Interviewer: The starting design is an antibody Fv against a DUF3408 domain-containing protein from Bacteroidales.

Target: MTDNTNVNHSDQTRFREVYLRKRDTSQFNRRFSEIGIEPQFVQAIRRMLLSEQCQPCYVRDVINNILENFFMSNKDIIDSIK

Starting design: VH: EVQLVQSGAEVKEPGSSVKVSCKASGGSFRWRGISWVRQAPGQGLEWMGVIYTIFRRTNYAQKFQGRVTITADESTTTVYMELSSLRSDDTALYYCARAERHYDSAIGGTYRLDPWGQGTLVTVSS VL: AIRMTQSPSSLSASVGDRVTITCRASQSIGKYLNWYQQKPGKAPKVLIYGASNLQSGVPSRFSGSGSGTDFTLTISRLQPEDFATYYCQQDLIREYSFGGGTKVEIK

Modelled complex:
């Protein structure tokens, strides 16, 4: 097994906390939008999820975690655009 | 500039529930995390939970799981924390605080608490 | 949850002294550590984030250092307005736990 040489253990933990968490869809599950996602991104996410030892989240969870982080991390700019 | 204004002090009986409000003003409510932290008299700070308002996603400290509920009302820009089955050791000053990321990437970013509300004293009489 | 241990629990110092407060995490948290100051009757305010970054508006006599499990807050020249309780907090893993606090008393 290749350990992630040069990757900080705490950064791996933060990555899992932000991106690799299962989402509770009961609150937001009125409708999902259907959009095209380039297949190489979906494939890369699937490979990553296969290697995880914690309870896996779905590709949909990862994509929505990425989107949430984008909005949370860019709040001031996004608010200025309206 | 964001300001957080909390509801007034409450005196409660054991076994009852309390619901504390935290109204955000002066900024956008939409993309915010609001955390709740309590402080018992003469004691330290204790993290209770967070809500991310646009998604109403919540996370609670294990100690409070099952007794705490954090909710948000975007139309009034208000977050609520409800603590049920109160007991005397729940007597504390309850703070809300904005817990949100800056423009940093997720890796290396901070969830520091800034700003804080003024606090709400909840006294559980015996 | 990650346990945060602060020391000392209290200290007394004179104006002008160099004050050092330590915080230890029960597991490595990298640099995911914040420091807060709380004056009596007031809400806490952030001083340091990311272990060593000074929050805007905080005097430069405050500094933070450390990574992994051991962290230090330093006040290089203690001022009368620095009478307060100081808390560390990890923000790596929910539940974003606080240390027990360090009360700084001015002689």
């Amino acid at each position: 097994m290749t350990d992630n040489t040069n990757v900080n253990h705490s950064d791996q933990t933060r990555f899992r906390e932000v991106y690799l968490r299962k989402r509770d869809t009961s609150q937001f599950n009125r409708r999902f939008s259907e959009i095209g996602i380039e297949p190489q991104f979906v494939q890369a996410i699937r490979r990553m999820l296969l290697s995880e030892q914690c309870q896996p989240c779905y590709v949909r969870d990862v994509i929505n975690n990425i989107l949430e982080n984008f909005f949370m991390s860019n709040k001031d700019i996004i608010d200025s655009i309206k | 500039e964001v300001q957080l204004v909390q509801s007034g002090a409450e005196v409660k009986e054991p076994g009852s529930s309390v619901k504390v409000s935290c109204k955000a003003s002066g900024g956008s409510f939409r993309w915010r995390g609001i955390s709740w932290v309590r402080q018992a008299p003469g004691q330290g700070l204790e993290w209770m939970g967070v809500i991310y308002t646009i998604f109403r996603r919540t996370n609670y400290a294990q100690k409070f799981q099952g007794r705490v509920t954090i909710t948000a009302d975007e139309s009034t820009t208000t977050v609520y924390m409800e603590l049920s089955s109160l007991r005397s050791d729940d007597t504390a000053l309850y703070y809300c605080a904005r817990a949100e990321r800056h423009y940093d990437s997720a890796i290396g970013g901070t969830y520091r608490l800034d700003p804080w509300g003024q606090g709400t004293l909840v006294t559980v009489s015996s | 949850a990650i346990r945060m241990t602060q020391s000392p629990s209290s200290l007394s110092a004179s104006v002008g002294d160099r004050v050092t407060i330590t915080c230890r995490a029960s597991q490595s948290i990298g640099k995911y550590l914040n420091w807060y100051q709380q004056k009596p009757g007031k809400a806490p305010k952030v001083l340091i984030y990311g272990a060593s970054n000074l929050q805007s508006g905080v005097p430069s006599r405050f500094s933070g250092s450390g990574s992994g499990t051991d962290f230090t807050l330093t006040i290089s020249r203690l001022q009368p307005e620095d009478f307060a309780t100081y808390y560390c907090q990890q923000d790596l893993i929910r539940e974003y736990s606080f240390g027990g606090g360090t009360k700084v008393e001015i002689k």

How does it sit?

Designer: Heavy CDR-H1 and CDR-H2 lie along the target's helical stretch from Glu68 to Asp79, the light chain meets Ser10 to Glu17, and CDR-H3 spans both. Numbering is sequential along each chain, and residues not marked heavy or light are the target's. All structures and binding changes here are computed predictions, not measurements.

Interviewer: What do heavy R57L and light Y32R do?

Designer: The modelled interaction gets weaker, with no reliable pose. Heavy Arg57 originally forms a salt bridge with Glu68, which leucine cannot make. Light Tyr32 rests against Arg14, where another arginine might be repelled. Either replacement could be responsible.

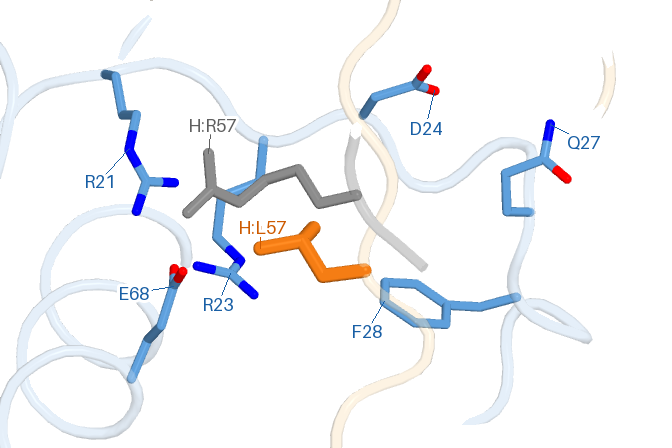
Heavy R57L near target Arg21, Arg23 and Glu68, with the old side chain gray, the new orange and target residues blue. The close-ups each come from a single predicted structure, whose polar contacts are dashed; only those that persist from model to model count as bonds in the text.

Interviewer: And heavy R101S with heavy Y111G?

Designer: Predicted binding holds steady. Heavy Ser101 keeps the backbone hydrogen bond to Lys75 but loses those to Asn69 and Ser73, and heavy Gly111 only grazes Arg14, where tyrosine packed. Removing a positive charge near Arg14 may offset these losses.

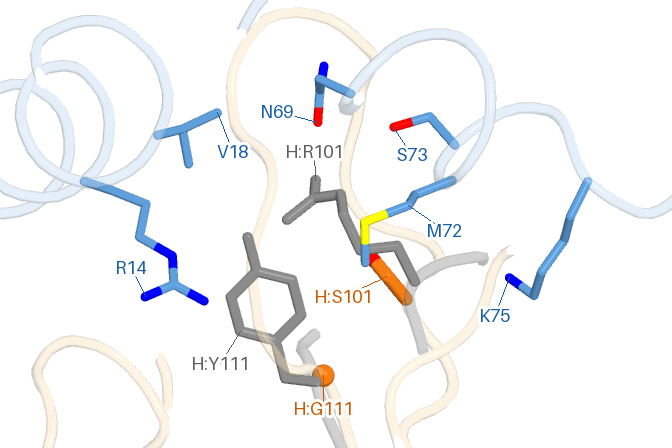
Heavy R101S and Y111G with target Arg14, Asn69, Ser73 and Lys75.

Interviewer: What about heavy Y103F, in CDR-H3?

Designer: The modelled interface is essentially unchanged. Tyrosine lies against Ser73, Asn74 and Ile77, phenylalanine against Ser73 alone, so the hydroxyl seems dispensable.

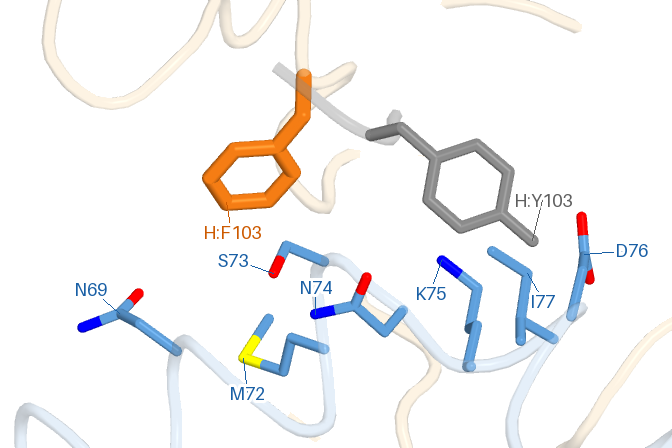
Heavy Y103F beside target Ser73, Asn74 and Ile77.

Interviewer: And heavy Y103P?

Designer: That is a predicted gain, and becomes the running best. Proline also contacts only Ser73, but heavy Phe55 gains packing on Phe71 and heavy Ile107 a backbone hydrogen bond to Arg14, while heavy Ser28 loses its bond to Asp79. Proline may stiffen the loop in a useful shape.

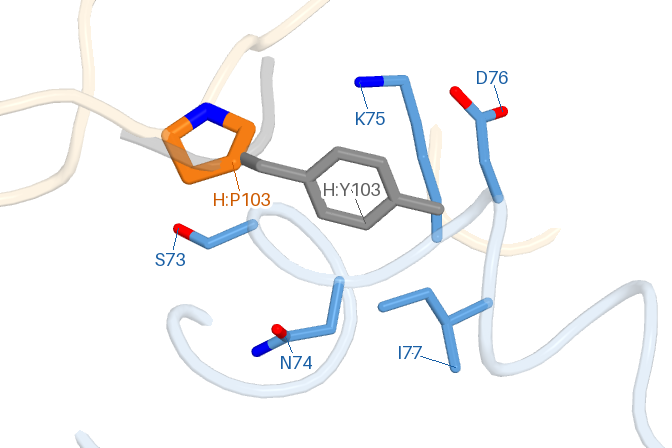
Heavy Y103P beside target Ser73, Asn74 and Ile77.

Interviewer: How do heavy F55Y and heavy I107L fare?

Designer: This variant is a poorer predicted binder. Heavy Phe55 nestles against Glu68, Phe71 and Met72, whereas tyrosine makes only glancing contacts, perhaps because its hydroxyl suits that largely hydrophobic patch badly. Heavy Leu107 keeps Asp11 and Phe15 but stops packing on Arg14, so both may contribute.

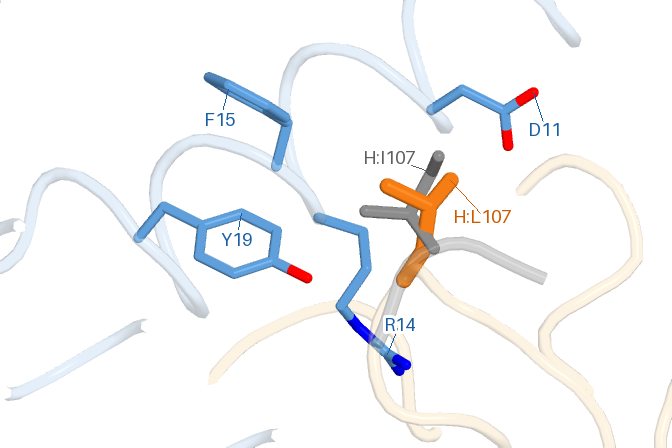
Heavy I107L among target Asp11, Arg14 and Phe15.

Interviewer: What happens with light Y32P and light I93M?

Designer: The modelled interface deteriorates. Proline gives up the tyrosine's hydrogen bond to Asp11 and most of its packing on Ser10 and Arg14. Light position 93 is only loosely in contact before and after, so the lost aromatic ring is the likelier cause.

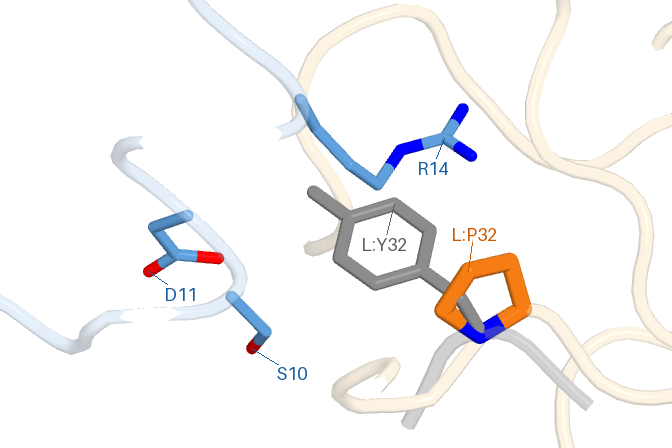
Light Y32P near target Ser10, Asp11 and Arg14.

Interviewer: And heavy Y52R with heavy R57W?

Designer: They are expected to reduce affinity, and the pose becomes uncertain. Heavy Tyr52 normally covers Met72, a hydrophobic partner that probably suits arginine less, and tryptophan cannot form the salt bridge to Glu68.

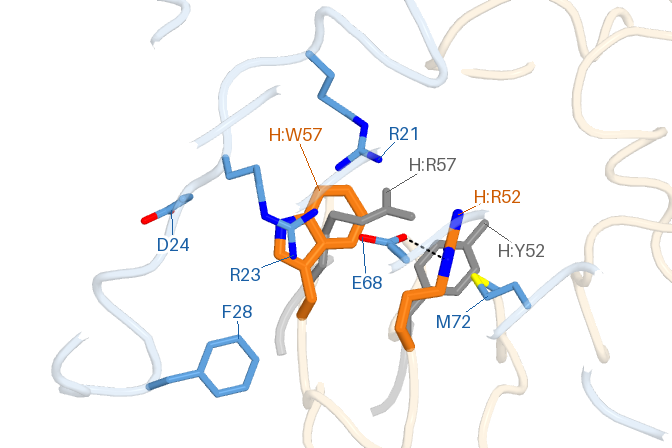
Heavy Y52R and R57W near target Arg21, Glu68 and Met72.

Interviewer: What of heavy I54F and light I93T?

Designer: The modelled interaction gets stronger, and both are carried forward. Light Thr93 settles against Glu17, which isoleucine only brushes, and heavy Arg56 gains a backbone hydrogen bond to Arg30. Heavy position 54 has no lasting contact either way, so any effect there is presumably indirect.

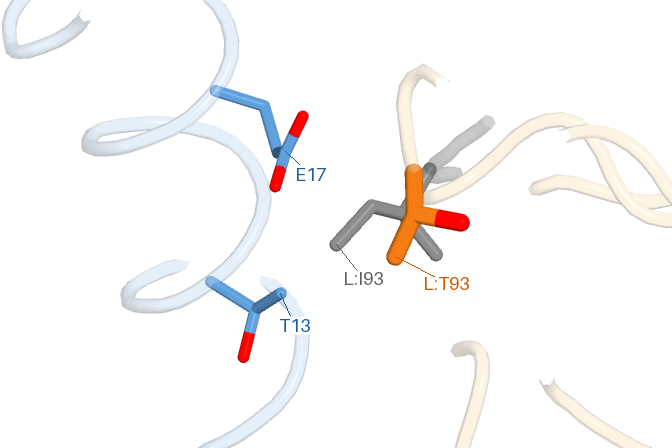
Light I93T beside target Thr13 and Glu17.

Interviewer: And heavy T58L with light T93Y?

Designer: There is no clear predicted change, so the running best stays. Leucine loses the threonine's hydrogen bond to Gln27 and close fit against Phe28. Light Tyr93 packs on Thr13 instead of Glu17, while light Tyr96 gains a hydrogen bond to Glu17, possibly compensating.

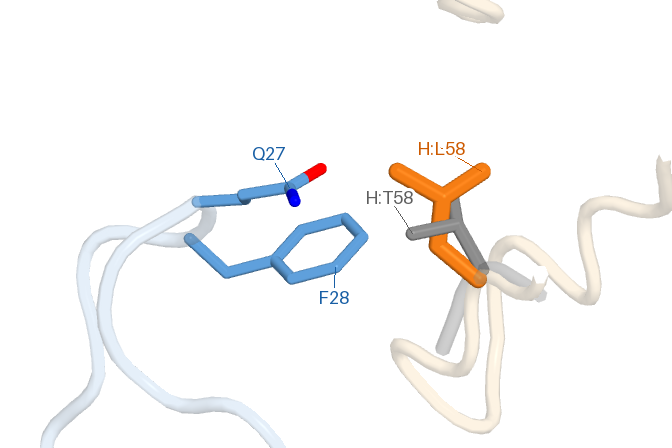
Heavy T58L beside target Gln27 and Phe28.

Interviewer: What do heavy R101H and light R94T bring?

Designer: A better predicted binder, which becomes the running best. Histidine keeps the packing on Met72 and Ser73 and the backbone bond to Lys75, though not the other hydrogen bonds. Light Thr94 trades a salt bridge to Glu17 for a hydrogen bond. Shedding positive charge near Arg14 and Arg21 may help, but neither replacement can be credited alone.

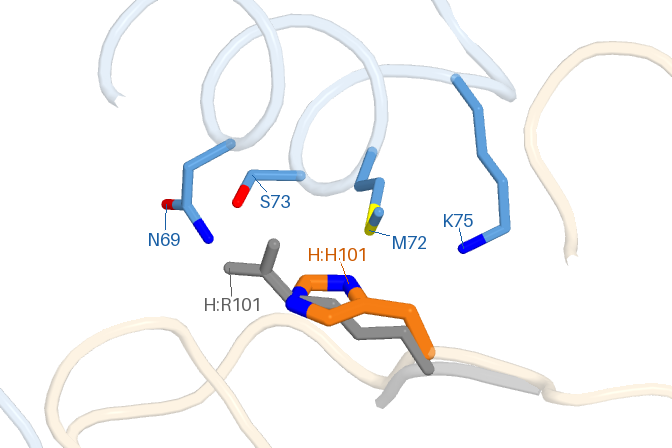
Heavy R101H among target Asn69, Met72, Ser73 and Lys75.

Interviewer: And heavy E100K with heavy P103D?

Designer: The result is a predicted loss, and the pose shifts. Heavy Glu100 pairs with Lys75, which a lysine would be expected to repel, and aspartate loses the proline's contact with Ser73. Neither new residue holds on to the target.

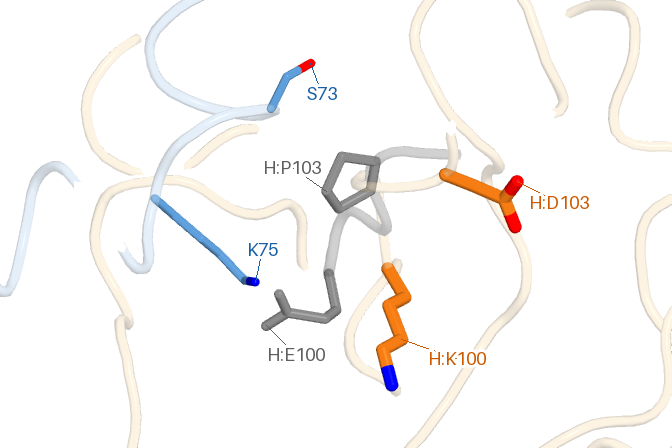
Heavy E100K and P103D near target Ser73 and Lys75.

Interviewer: How about heavy T53P and heavy Y111N?

Designer: The modelled interface improves, and both join the running best. Heavy Pro53 loses a faint contact with Phe28, and heavy Asn111 gives up most of the tyrosine's packing on Arg14 and Met72. Heavy His101 now hydrogen-bonds to Ser73, but the contacts do not really explain the gain.

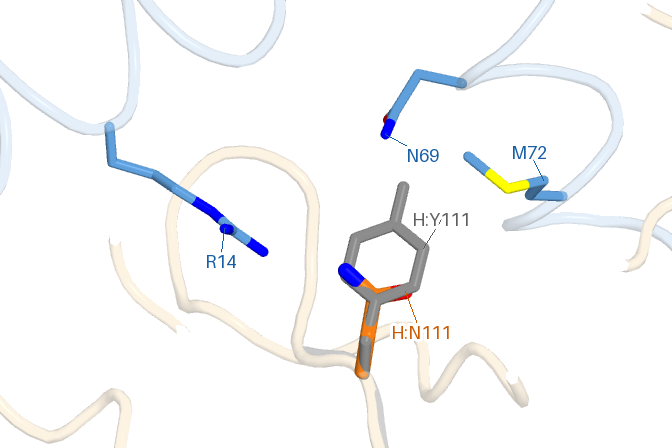
Heavy Y111N near target Arg14, Asn69 and Met72.

Interviewer: And heavy I107V with light D91Y?

Designer: Expected affinity stays about level, so neither is kept. Valine preserves the isoleucine's contacts with Asp11, Arg14 and Phe15. Light Tyr91 keeps the backbone bond to Arg14 and packs against it, perhaps making up for the lost salt bridge.

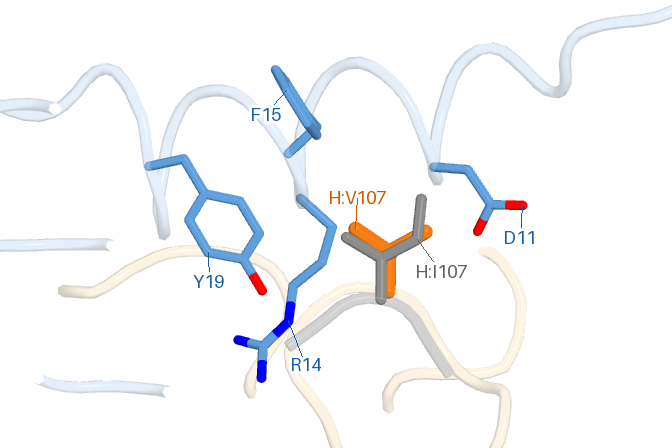
Heavy I107V among target Asp11, Arg14 and Phe15.

Interviewer: What if light D91Y comes with light L92V?

Designer: Predicted binding is again much the same, and the running best stands. Tyrosine behaves as before. Valine retains Thr13 and Arg14 packing but loses Ser10 and a backbone bond to Arg14, while heavy Gly108 gains one.

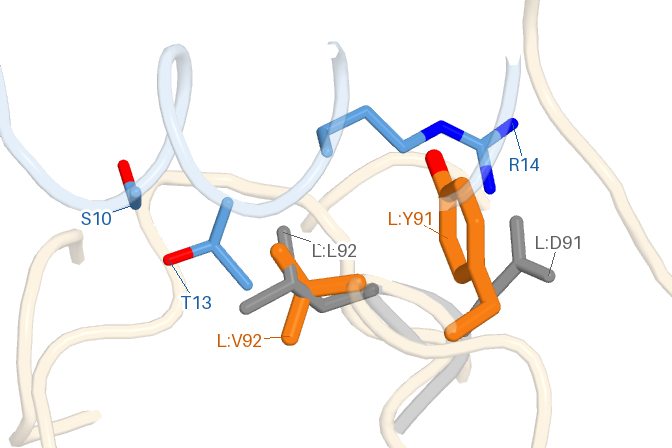
Light D91Y and L92V beside target Ser10, Thr13 and Arg14.

Interviewer: And heavy F55H with light S28L?

Designer: The modelled interaction gets far weaker, leaving no dependable pose. Light Ser28 scarcely reaches Ser10, whereas heavy Phe55 packs against Glu68, Phe71 and Met72. The more polar histidine is therefore the likelier cause.

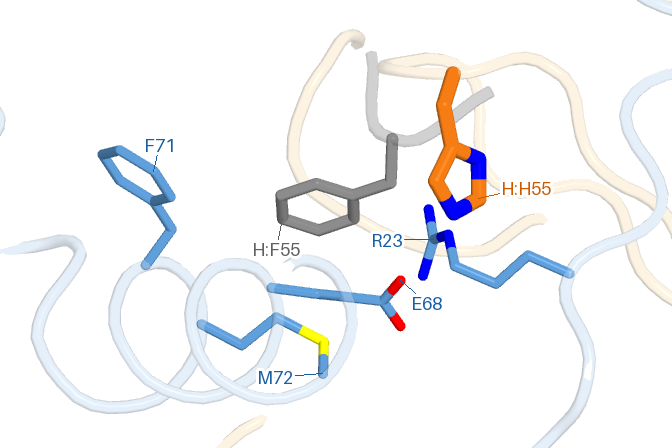
Heavy F55H laid onto the earlier design's pose, with target Arg23, Glu68, Phe71 and Met72.

Interviewer: Which design comes out best overall?

Designer: The one carrying heavy T53P, I54F, R101H, Y103P and Y111N with light I93T and R94T. It is a far better predicted binder than the start, with a confidently modelled interface.

Final design: VH: EVQLVQSGAEVKEPGSSVKVSCKASGGSFRWRGISWVRQAPGQGLEWMGVIYPFFRRTNYAQKFQGRVTITADESTTTVYMELSSLRSDDTALYYCARAEHHPDSAIGGTNRLDPWGQGTLVTVSS VL: AIRMTQSPSSLSASVGDRVTITCRASQSIGKYLNWYQQKPGKAPKVLIYGASNLQSGVPSRFSGSGSGTDFTLTISRLQPEDFATYYCQQDLTTEYSFGGGTKVEIK

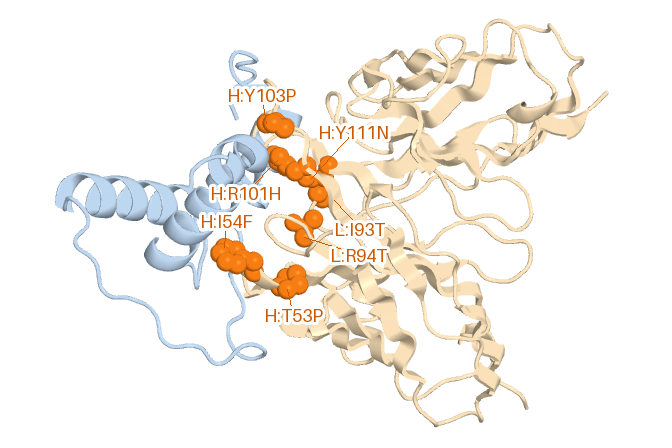
The final complex, target pale blue and binder pale orange, with side chains that differ from the start as orange spheres.

Interviewer: So what does this target want from a binder?

Designer: The predictions favor aromatic cover for Phe71 and Met72 from heavy Trp31, Tyr52 and Phe55, flanked by complementary charges: heavy Arg57 for Glu68 and heavy Glu100 for Lys75. Around Arg14 they favor backbone hydrogen bonds, light Tyr32, an aliphatic residue at heavy 107, and aspartate or tyrosine at light 91. Proline suits heavy 103, the only gain traced to a single replacement. Histidine at heavy 101 and threonines at light 93 and 94, facing Glu17, belong to favorable pairs.

They argue against more polar rings at heavy 55, positive charge facing Lys75, and giving up heavy Arg57 or light Tyr32, although each warning rests on paired replacements.